# Editing a nanobody against an anti-sigma factor antagonist

The target is an anti-sigma factor antagonist from Lachnospiraceae.

Target sequence: MEYELNGVNLIVHLPGELDHHSVRTLPQDIELLFGEYEIRRIIFDFSAVTFMDSSGIGAVLGRYKRMCERDGDITLYGMNRRTRKLLEMAGVGKLAAMYEKKEEALKR

Starting nanobody binder, numbered sequentially rather than by an antibody scheme: DVQLVESGGGLVQPGGSLRLSCAASGDLSLFALVGWYRQAPGKQRELVATISNSGRTNYADSVKGRFTISRDNAKNTVYLQMNSLRPEDTAVYYCNALKKLGPNFFRAYWGQGTLVTVSS

Predicted complex (target, then binder):
């Protein structure tokens, strides 16, 4: 999993399959980055995601809670139609803005 | 691809000392941050110590004054000197590293862990 810094934004480039294996170290990876860089927003890049299960949804929700503790926020971008539907059904849309493109997620 | 291999764990009495080593398969100077996390049974993995490429260190409050992180770039190795060990320090200790892939791009790496048991 690759991470990109853009100002105070941490962009998480998610893999094609977002499951228990791929998200296993995501919380710890992000905490490493918090320790070294100033981060106020996590931006999840779903552009490569073709499969997502409940572990993937849980990873987004866990980071939402963590960012609330830090007075930050989360945005998402690049979801395909199925992935967007799954996130909306899980209530993620009430918690985090979902955009089509990276540029939109960065400006908010 | 980078591998991190921890060593130096074991059984030690309270008040004892251990030194953990983490050998990196790649050039350690390419890592923006290296360090140690630990996970006790049934608990979440927590920060122990980090050291930046410039030598700047950070420690969890629970280990400050007892543990010392250092790095040897010539040997591609990070060390954790653990003194005055307590039963509460019992955990699997994981080496971790944040590799810089480009100016703003990073990848995180984790070792398999080494067990430290502090018990009489």
């Amino acid at each position: 999993m690759e991470y990109e810094l853009n100002g105070v934004n941490l962009i998480v480039h998610l893999p094609g399959e977002l499951d228990h294996h791929s998200v296993r170290t995501l919380p710890q990876d992000i905490e490493l980055l918090f320790g070294e860089y100033e981060i106020r927003r996590i931006i999840f890049d779903f552009s490569a995601v073709t499969f997502m299960d409940s572990s993937g949804i849980g990873a987004v929700l866990g980071r939402y809670k963590r960012m609330c503790e830090r007075d930050g926020d989360i945005t998402l971008y690049g979801m395909n139609r199925r992935t967007r539907k799954l996130l909306e059904m899980a209530g993620v849309g009430k918690l985090a803005a979902m955009y089509e493109k990276k540029e939109e997620a960065l400006k908010r | 691809d980078v591998q991190l291999v921890e060593s130096g764990g074991g059984l030690v009495q309270p008040g004892g000392s251990l030194r953990l080593s983490c050998a990196a398969s790649g050039d350690l100077s390419l890592f923006a941050l290296v360090g140690w996390y630990r996970q006790a049974p049934g608990k979440q993995r927590e920060l122990v110590a980090t050291i930046s490429n410039s030598g700047r260190t950070n420690y969890a409050d629970s280990v400050k004054g007892r543990f010392t992180i250092s790095r040897d770039n010539a040997k591609n190795t990070v060390y954790l000197q653990m003194n005055s060990l307590r039963p509460e320090d019992t955990a699997v200790y994981y080496c971790n590293a944040l590799k810089k892939l480009g100016p703003n791009f990073f990848r995180a790496y984790w070792g398999q862990g080494t067990l430290v048991t502090v018990s009489s």

No binder was made or tested; all structures and binding outcomes are computed predictions.

1. The first mutant combined Leu33 to Ile in CDR1 with Leu98 to Lys and Phe106 to Ser in CDR3. Binder Leu33 had touched target Leu32 and Glu36, and Leu98 target Leu33. Phe106 had made a backbone hydrogen bond with target Tyr3 and rested against target Leu5, Leu33 and Tyr37. The predicted effect was a large reduction in binding relative to the parent, here the starting design. No reliable complex emerged. Putting polar groups against a greasy surface probably hurt, though no edit was isolated.

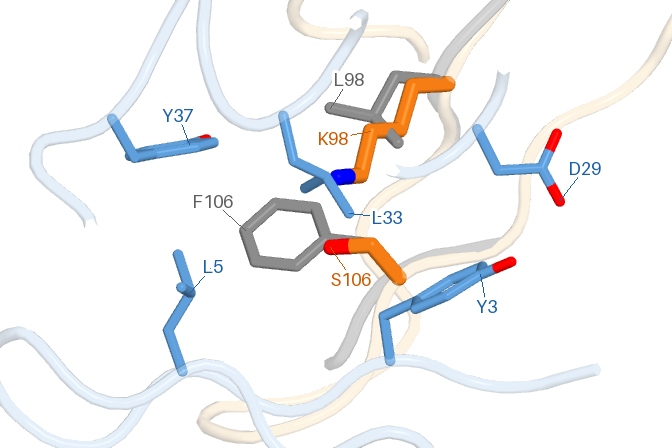
Phe106 to Ser and Leu98 to Lys, laid onto the parent's pose near target Leu5, Leu33 and Tyr37, with old side chains gray, new ones orange and target residues blue. Each close-up shows one of several predicted models, with close polar atoms joined by dashes; the discussion ignores those that don't recur across predictions.

2. Next came Ala32 to Val and Leu33 to Asn in CDR1, with Arg107 to Asn in CDR3. Ala32 had grazed target Tyr37, binder Leu33 had met target Leu32 and Glu36, and Arg107 had formed a salt bridge with target Glu2. Set against the parent, predicted binding was inferior. Val32 reached target Glu36, but Asn33 kept only target Leu32, and the bridge disappeared. Several other binder residues left target Leu32, so poorer burial of that leucine may have contributed.

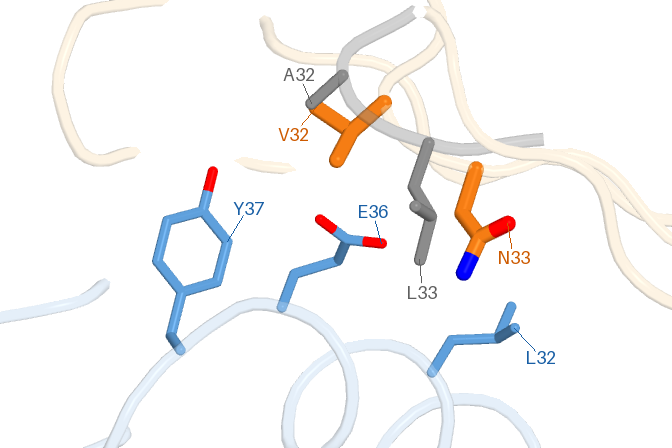
Leu33 to Asn and Ala32 to Val, with target Leu32, Glu36 and Tyr37.

3. Phe106 to Pro replaced the CDR3 residue that bonded to the target's strand at Tyr3 and covered target Leu5, Leu33 and Tyr37. The mutant was predicted to preserve affinity and was not kept. Proline, lacking an amide hydrogen, lost the backbone bond but touched all of those residues. Its nonpolar ring and a new salt bridge from binder Lys100 to target Glu36 may have compensated.

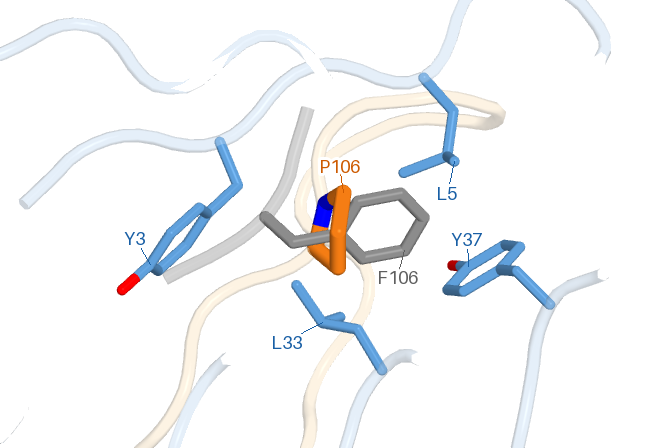
Phe106 to Pro, with target Tyr3, Leu5, Leu33 and Tyr37.

4. This mutant carried Leu33 to Val, Asn104 to Thr and Phe105 to Leu. Binder Leu33 had touched target Leu32 and Glu36, while in CDR3 Asn104 had paired its backbone with target Leu5 and Phe105 had lain against target Glu4. In the model it engaged the target more strongly and became the parent. Those contacts survived, Thr104 added packing against target Leu5, and binder Arg56 gained a hydrogen bond to the backbone of target Gly35. Threonine suits extended strands and may have steadied the pairing, but the credit cannot be divided.

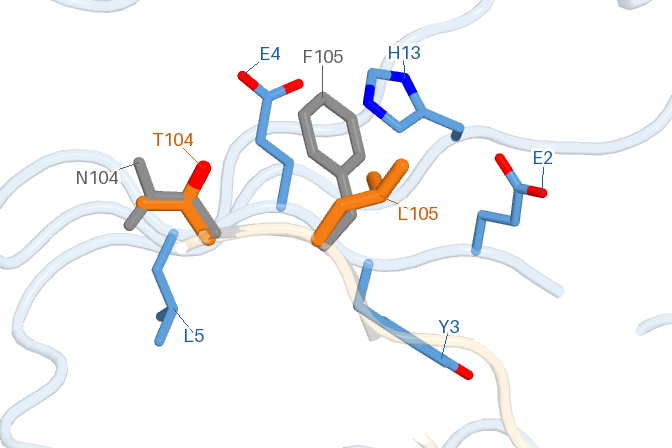
Asn104 to Thr and Phe105 to Leu, with target Tyr3, Glu4 and Leu5.

5. Ser52 to Thr added a methyl group to a CDR2 residue that had only brushed target Glu36. The mutant was predicted to underperform the parent, which was retained. Thr52 pressed against the glutamate, with no other contact changes. Crowding a carboxylate may have cost something, but the contacts offer no clear explanation.

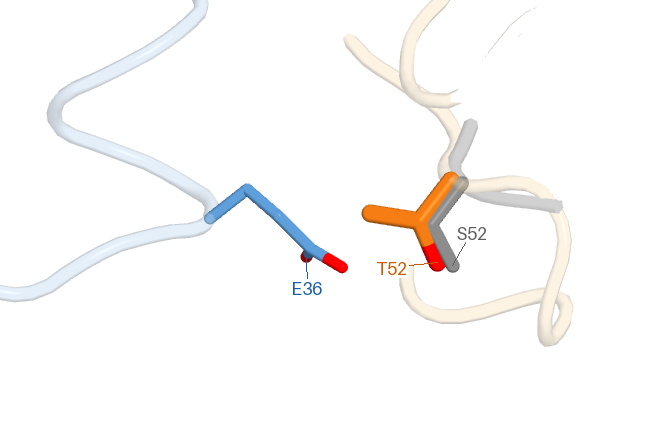
Ser52 to Thr, with target Glu36.

6. Ala32 to Asn altered a CDR1 residue in faint contact with target Glu36 and Tyr37. The modelled interface was plausibly less stable, and the edit was dropped. Asn32 hydrogen-bonded to target Tyr37, but binder Tyr37 and Asn96 left target Leu32 as Thr50 arrived there. The new bond apparently did not repay the altered packing or the water stripped from the amide.

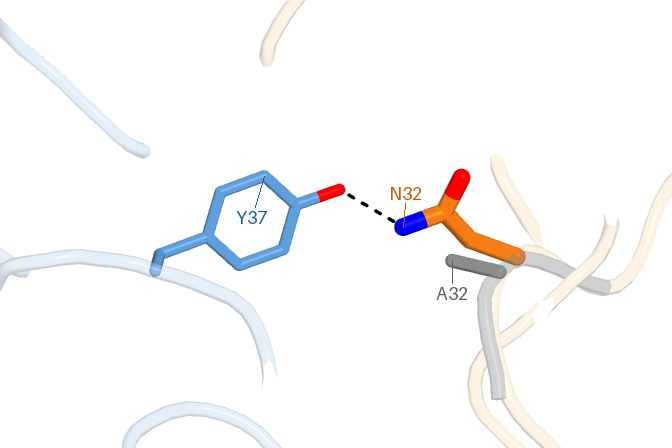
Ala32 to Asn, with target Tyr37.

7. Arg107 to Lys kept the positive charge of the residue that had formed a salt bridge with target Glu2. It did essentially nothing to predicted binding, and the parent stood. Lys107 lost the bridge and merely skimmed target Met1, suggesting that this ion pair contributed little.

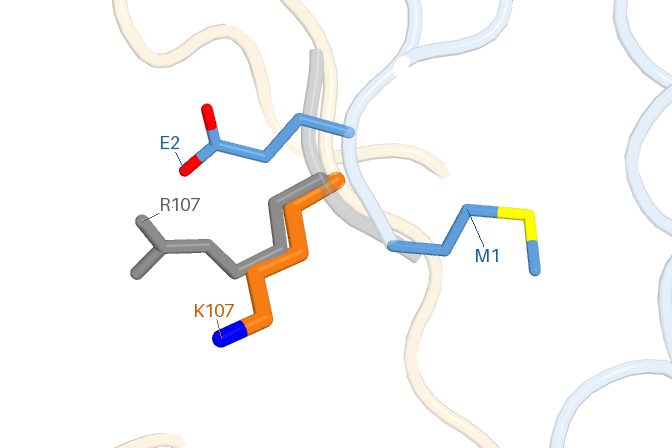
Arg107 to Lys, with target Met1 and Glu2.

8. Ala108 to Asp changed a CDR3 residue that had paired its backbone with target Met1 and touched Asp29 in the target's helix. Computed binding was inferior to the parent's, so alanine stayed. Asp108 made an additional hydrogen bond to the backbone of target Met1, but its carboxylate lay close to target Asp29. Repulsion between like charges probably outweighed the gain.

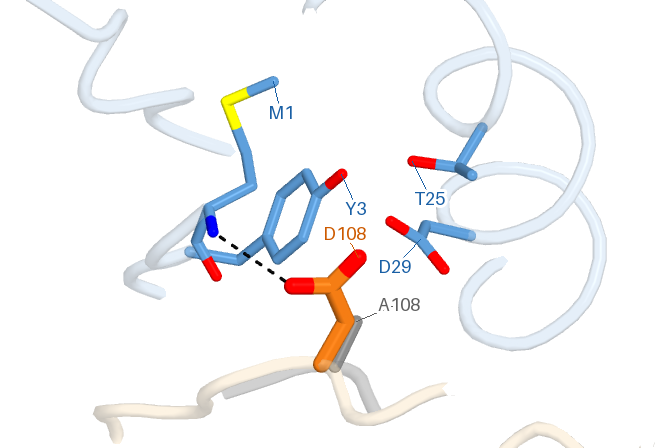
Ala108 to Asp, with target Met1 and Asp29.

9. Leu98 to Tyr, Thr104 to Gly and Phe106 to Ser were combined in CDR3. Leu98 had touched target Leu32 and Leu33, Thr104 had paired with target Leu5, and Phe106 had bonded to target Tyr3 while covering the neighboring nonpolar patch. The mutant was predicted to lower affinity sharply and was discarded. It could not be placed on the target with confidence. Glycine may have loosened the strand, serine left the patch uncovered, or tyrosine crowded the helix.

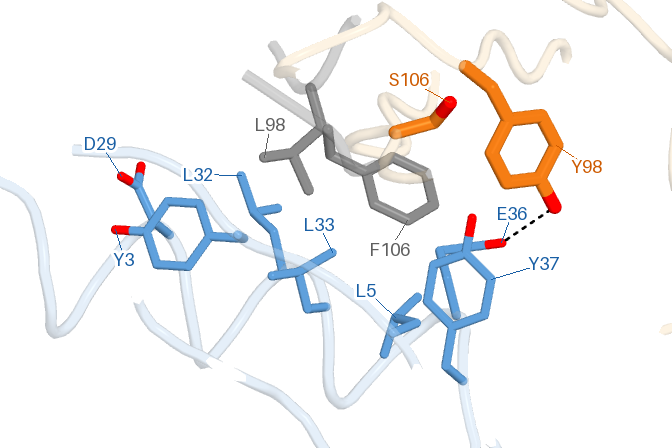
Phe106 to Ser and Leu98 to Tyr, with target Leu5, Leu32, Leu33 and Tyr37.

10. The next edits were Arg56 to Ile in CDR2, Phe106 to Leu and Ala108 to Leu. Arg56 had bonded to target Gly35 and Glu36, Phe106 had covered target Tyr3, Leu5, Leu33 and Tyr37, and Ala108 had met target Met1 and Asp29. The modelled mutant engaged the target less strongly than the parent and was set aside. Ile56 made no lasting contact, and Leu106 gave up target Leu33. Leu108 reached target Tyr3, Leu32 and Leu33 but lost the backbone bond to Met1. The missing polar bonds may explain the decline.

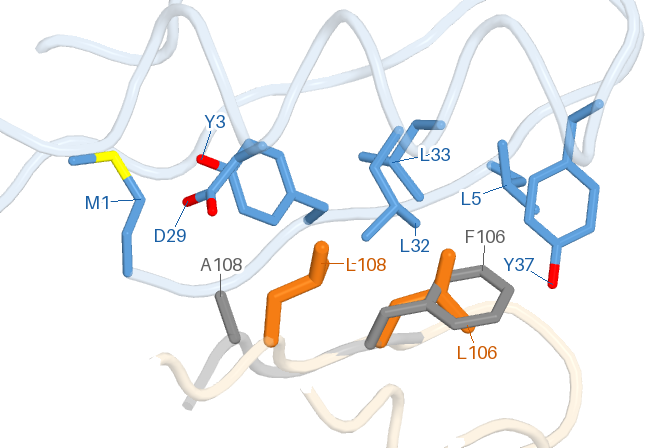
Phe106 to Leu and Ala108 to Leu, with target Met1, Tyr3, Asp29 and Leu33.

11. Phe106 to Leu was then made alone, replacing the ring that lay among target Tyr3, Leu5, Leu33 and Tyr37. This mutant outperformed the parent in predicted binding and succeeded it. Leu106 kept the backbone bond to target Tyr3 and touched target Leu5 and Tyr37. Since its contacts narrowed, the gain may reflect an easier fit. The preceding decline therefore probably arose from the edits at 56 or 108, or from the combination.

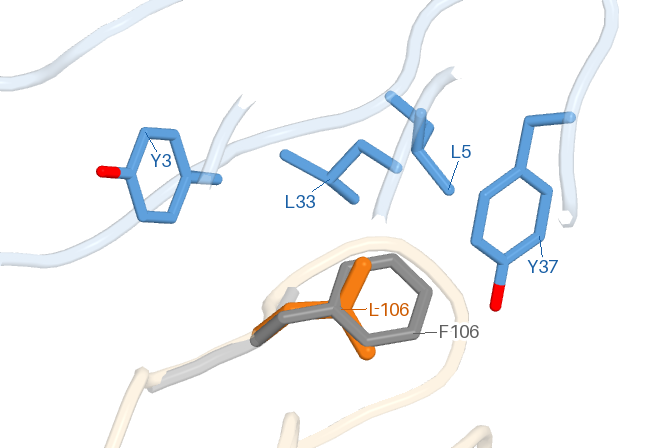
Phe106 to Leu, with target Tyr3, Leu5, Leu33 and Tyr37.

12. This mutant combined Leu101 to Ile, Leu105 to Phe and Leu106 to Arg in CDR3. Leu101 had grazed target Glu2, Leu105 had touched target Glu4, and Leu106 had held target Tyr3, Leu5 and Tyr37. The predicted interface was plausibly less stable, and the parent remained. The binder shifted: Phe105 took over the former contacts of Leu106, Arg106 formed a salt bridge with target Glu2, and Ile101 had no steady partner. The strand seemingly slipped by one residue, keeping the charge out of the nonpolar patch.

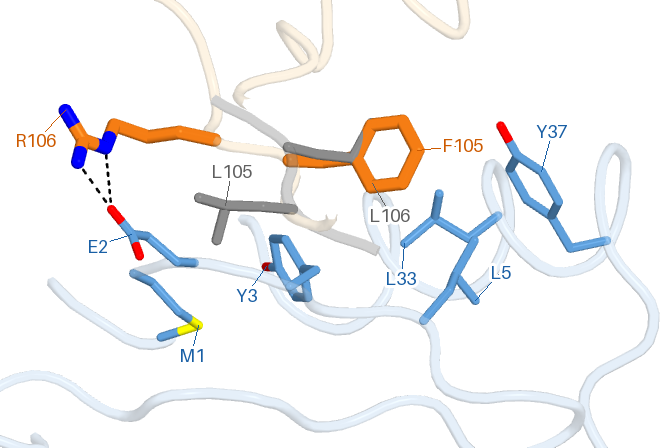
Leu105 to Phe and Leu106 to Arg, with the old binder laid onto the new pose beside target Glu2, Tyr3, Leu5 and Tyr37.

13. Arg56 to Leu, Leu98 to Tyr and Leu101 to Lys came together. Arg56 had formed a salt bridge with target Glu36, Leu98 had rested on target Leu32 and Leu33, and Leu101 had scarcely reached target Glu2. The edits greatly reduced predicted binding and were not kept. The complex was too uncertain to interpret, though the lost bridge and a bulky ring against the helix were both possible causes.

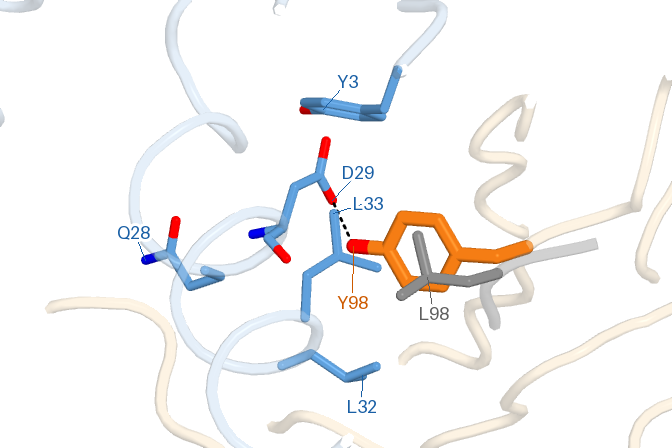
Leu98 to Tyr, with target Asp29, Leu32 and Leu33.

14. Val33 to Tyr was joined by Leu98 to Ala and Arg107 to Val. Val33 had touched target Leu32 and Glu36, Leu98 target Leu32 and Leu33, and Arg107 target Glu2. Against the parent, computed binding was far inferior, and the mutant was abandoned. No dependable binding arrangement appeared. Enlarging one side chain and shrinking another may have spoiled the fit around the helix's leucines.

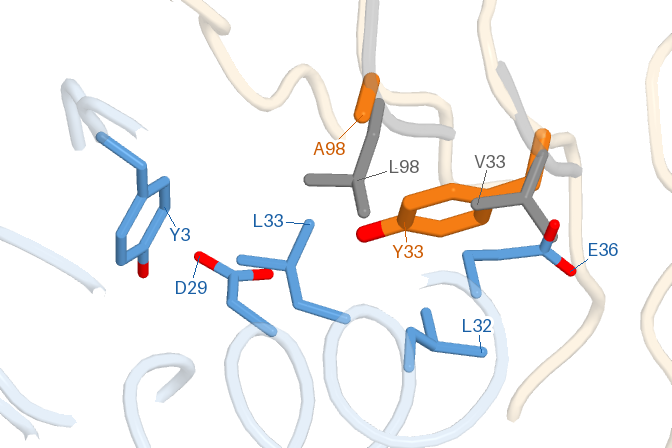
Val33 to Tyr and Leu98 to Ala, with target Leu32, Leu33 and Glu36.

15. Ala108 to Met lengthened the residue that had bonded to target Met1 and touched target Asp29. The mutant was predicted to enhance affinity and became the parent. Met108 kept both contacts and reached target Leu32, while framework Arg45 and Trp110 gained hydrogen bonds to target Gln28 and Thr25, respectively, although some contacts elsewhere lapsed. Unbranched, neutral methionine probably added packing without the repulsion of aspartate or the lost backbone bond seen with leucine.

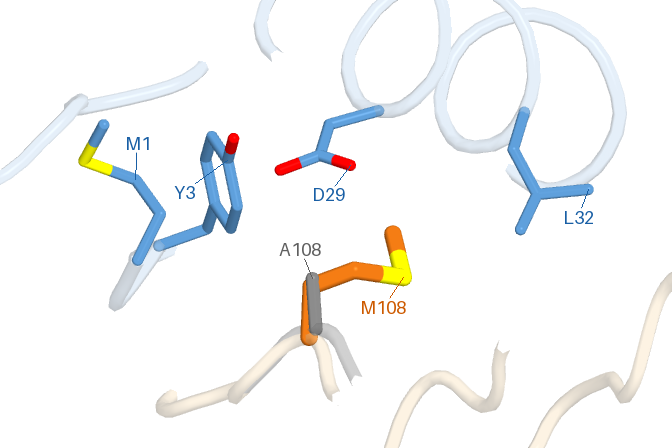
Ala108 to Met, with target Met1, Asp29 and Leu32.

16. Leu106 to Tyr placed an aromatic ring where leucine had touched target Tyr3, Leu5 and Tyr37. The mutant was predicted to engage the target less strongly, so leucine stayed. Tyr106 kept the backbone bond and hydrogen-bonded to target Tyr37, but no longer packed against target Tyr3. As with phenylalanine, the larger ring may have fitted less comfortably.

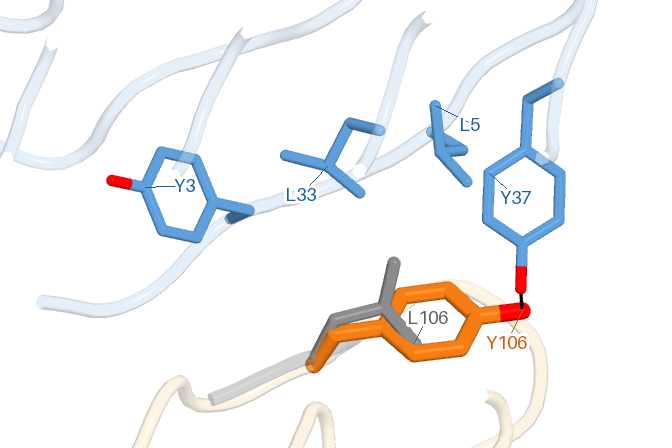
Leu106 to Tyr, with target Tyr3, Leu5, Leu33 and Tyr37.

17. Val33 to Ile, Leu106 to Ile and Arg107 to Lys were all conservative edits. Val33 had met target Leu32 and Glu36, Leu106 target Tyr3, Leu5 and Tyr37, and Arg107 target Glu2. The mutant fell far short of the parent in predicted binding and was dropped. Ile33 kept its contacts, Ile106 exchanged target Tyr37 for Leu33, binder Leu98 left target Leu33, and the salt bridge vanished. Lys107 alone had been neutral earlier, casting suspicion on the isoleucines, but the contacts hardly explain so large a loss.

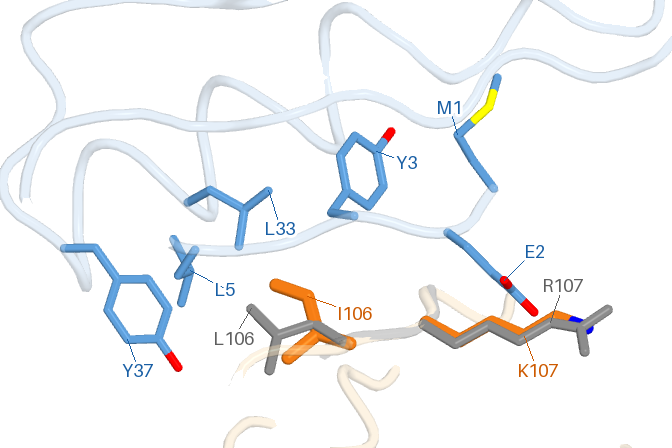
Leu106 to Ile and Arg107 to Lys, with target Glu2, Tyr3, Leu33 and Tyr37.

18. Leu101 to Lys put a positive charge at a CDR3 position that had only grazed target Glu2. The modelled interface was plausibly as stable as before, and the parent was kept. Lys101 remained marginal and formed no salt bridge. The losses in mutant 13 thus more likely came from positions 56 or 98.

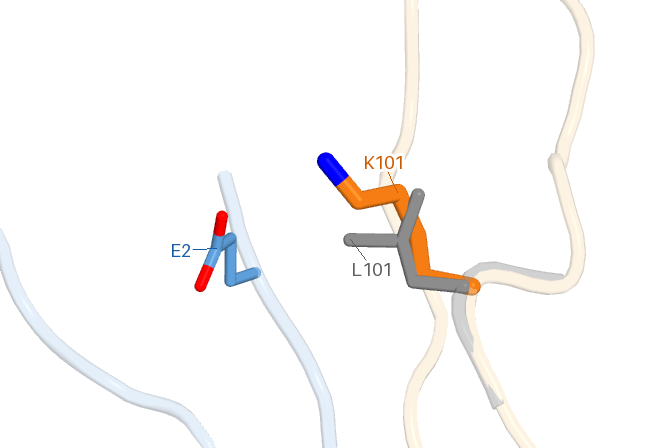
Leu101 to Lys, with target Glu2.

The best design was mutant 15, carrying Leu33 to Val, Asn104 to Thr, Phe105 to Leu, Phe106 to Leu and Ala108 to Met. It was predicted to bind far better than the starting design, through a confidently modelled interface.

Final sequence: DVQLVESGGGLVQPGGSLRLSCAASGDLSLFAVVGWYRQAPGKQRELVATISNSGRTNYADSVKGRFTISRDNAKNTVYLQMNSLRPEDTAVYYCNALKKLGPTLLRMYWGQGTLVTVSS

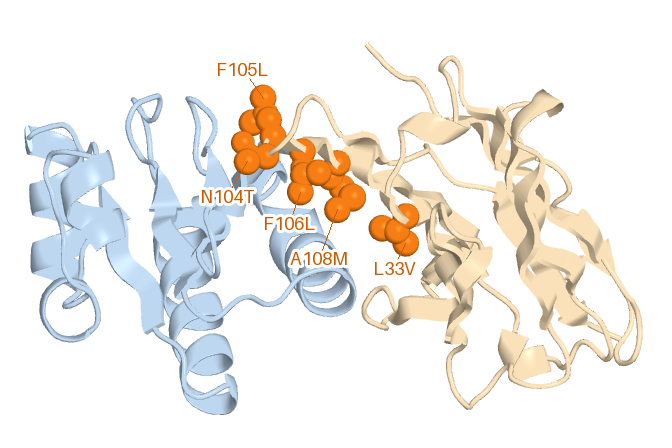
The whole final complex, with the target pale blue, the binder pale orange and side chains that differ from the start as orange spheres.

Against this target, the predictions favor a CDR3 that pairs backbone to backbone with the target's first strand, joining binder positions 104, 106 and 108 to target Leu5, Tyr3 and Met1. Position 106 prefers a medium-sized nonpolar side chain, with leucine ahead of phenylalanine and tyrosine. Position 108 prefers a flexible, neutral one that can pass target Asp29 and reach Leu32. Binder Val33, Thr50 and Leu98 cover the helix at target Leu32 and Leu33, while framework Tyr37, Arg45 and Trp110 hold it around target Thr25, Gln28 and Asp29. Leu98 and Arg56 seem worth keeping, although they were replaced only alongside other edits, whereas positions 101 and 107 tolerate lysine. The predictions disfavor an acid beside target Asp29, enlargement at binder positions 32 and 52, and, less certainly, small polar or charged residues at 106.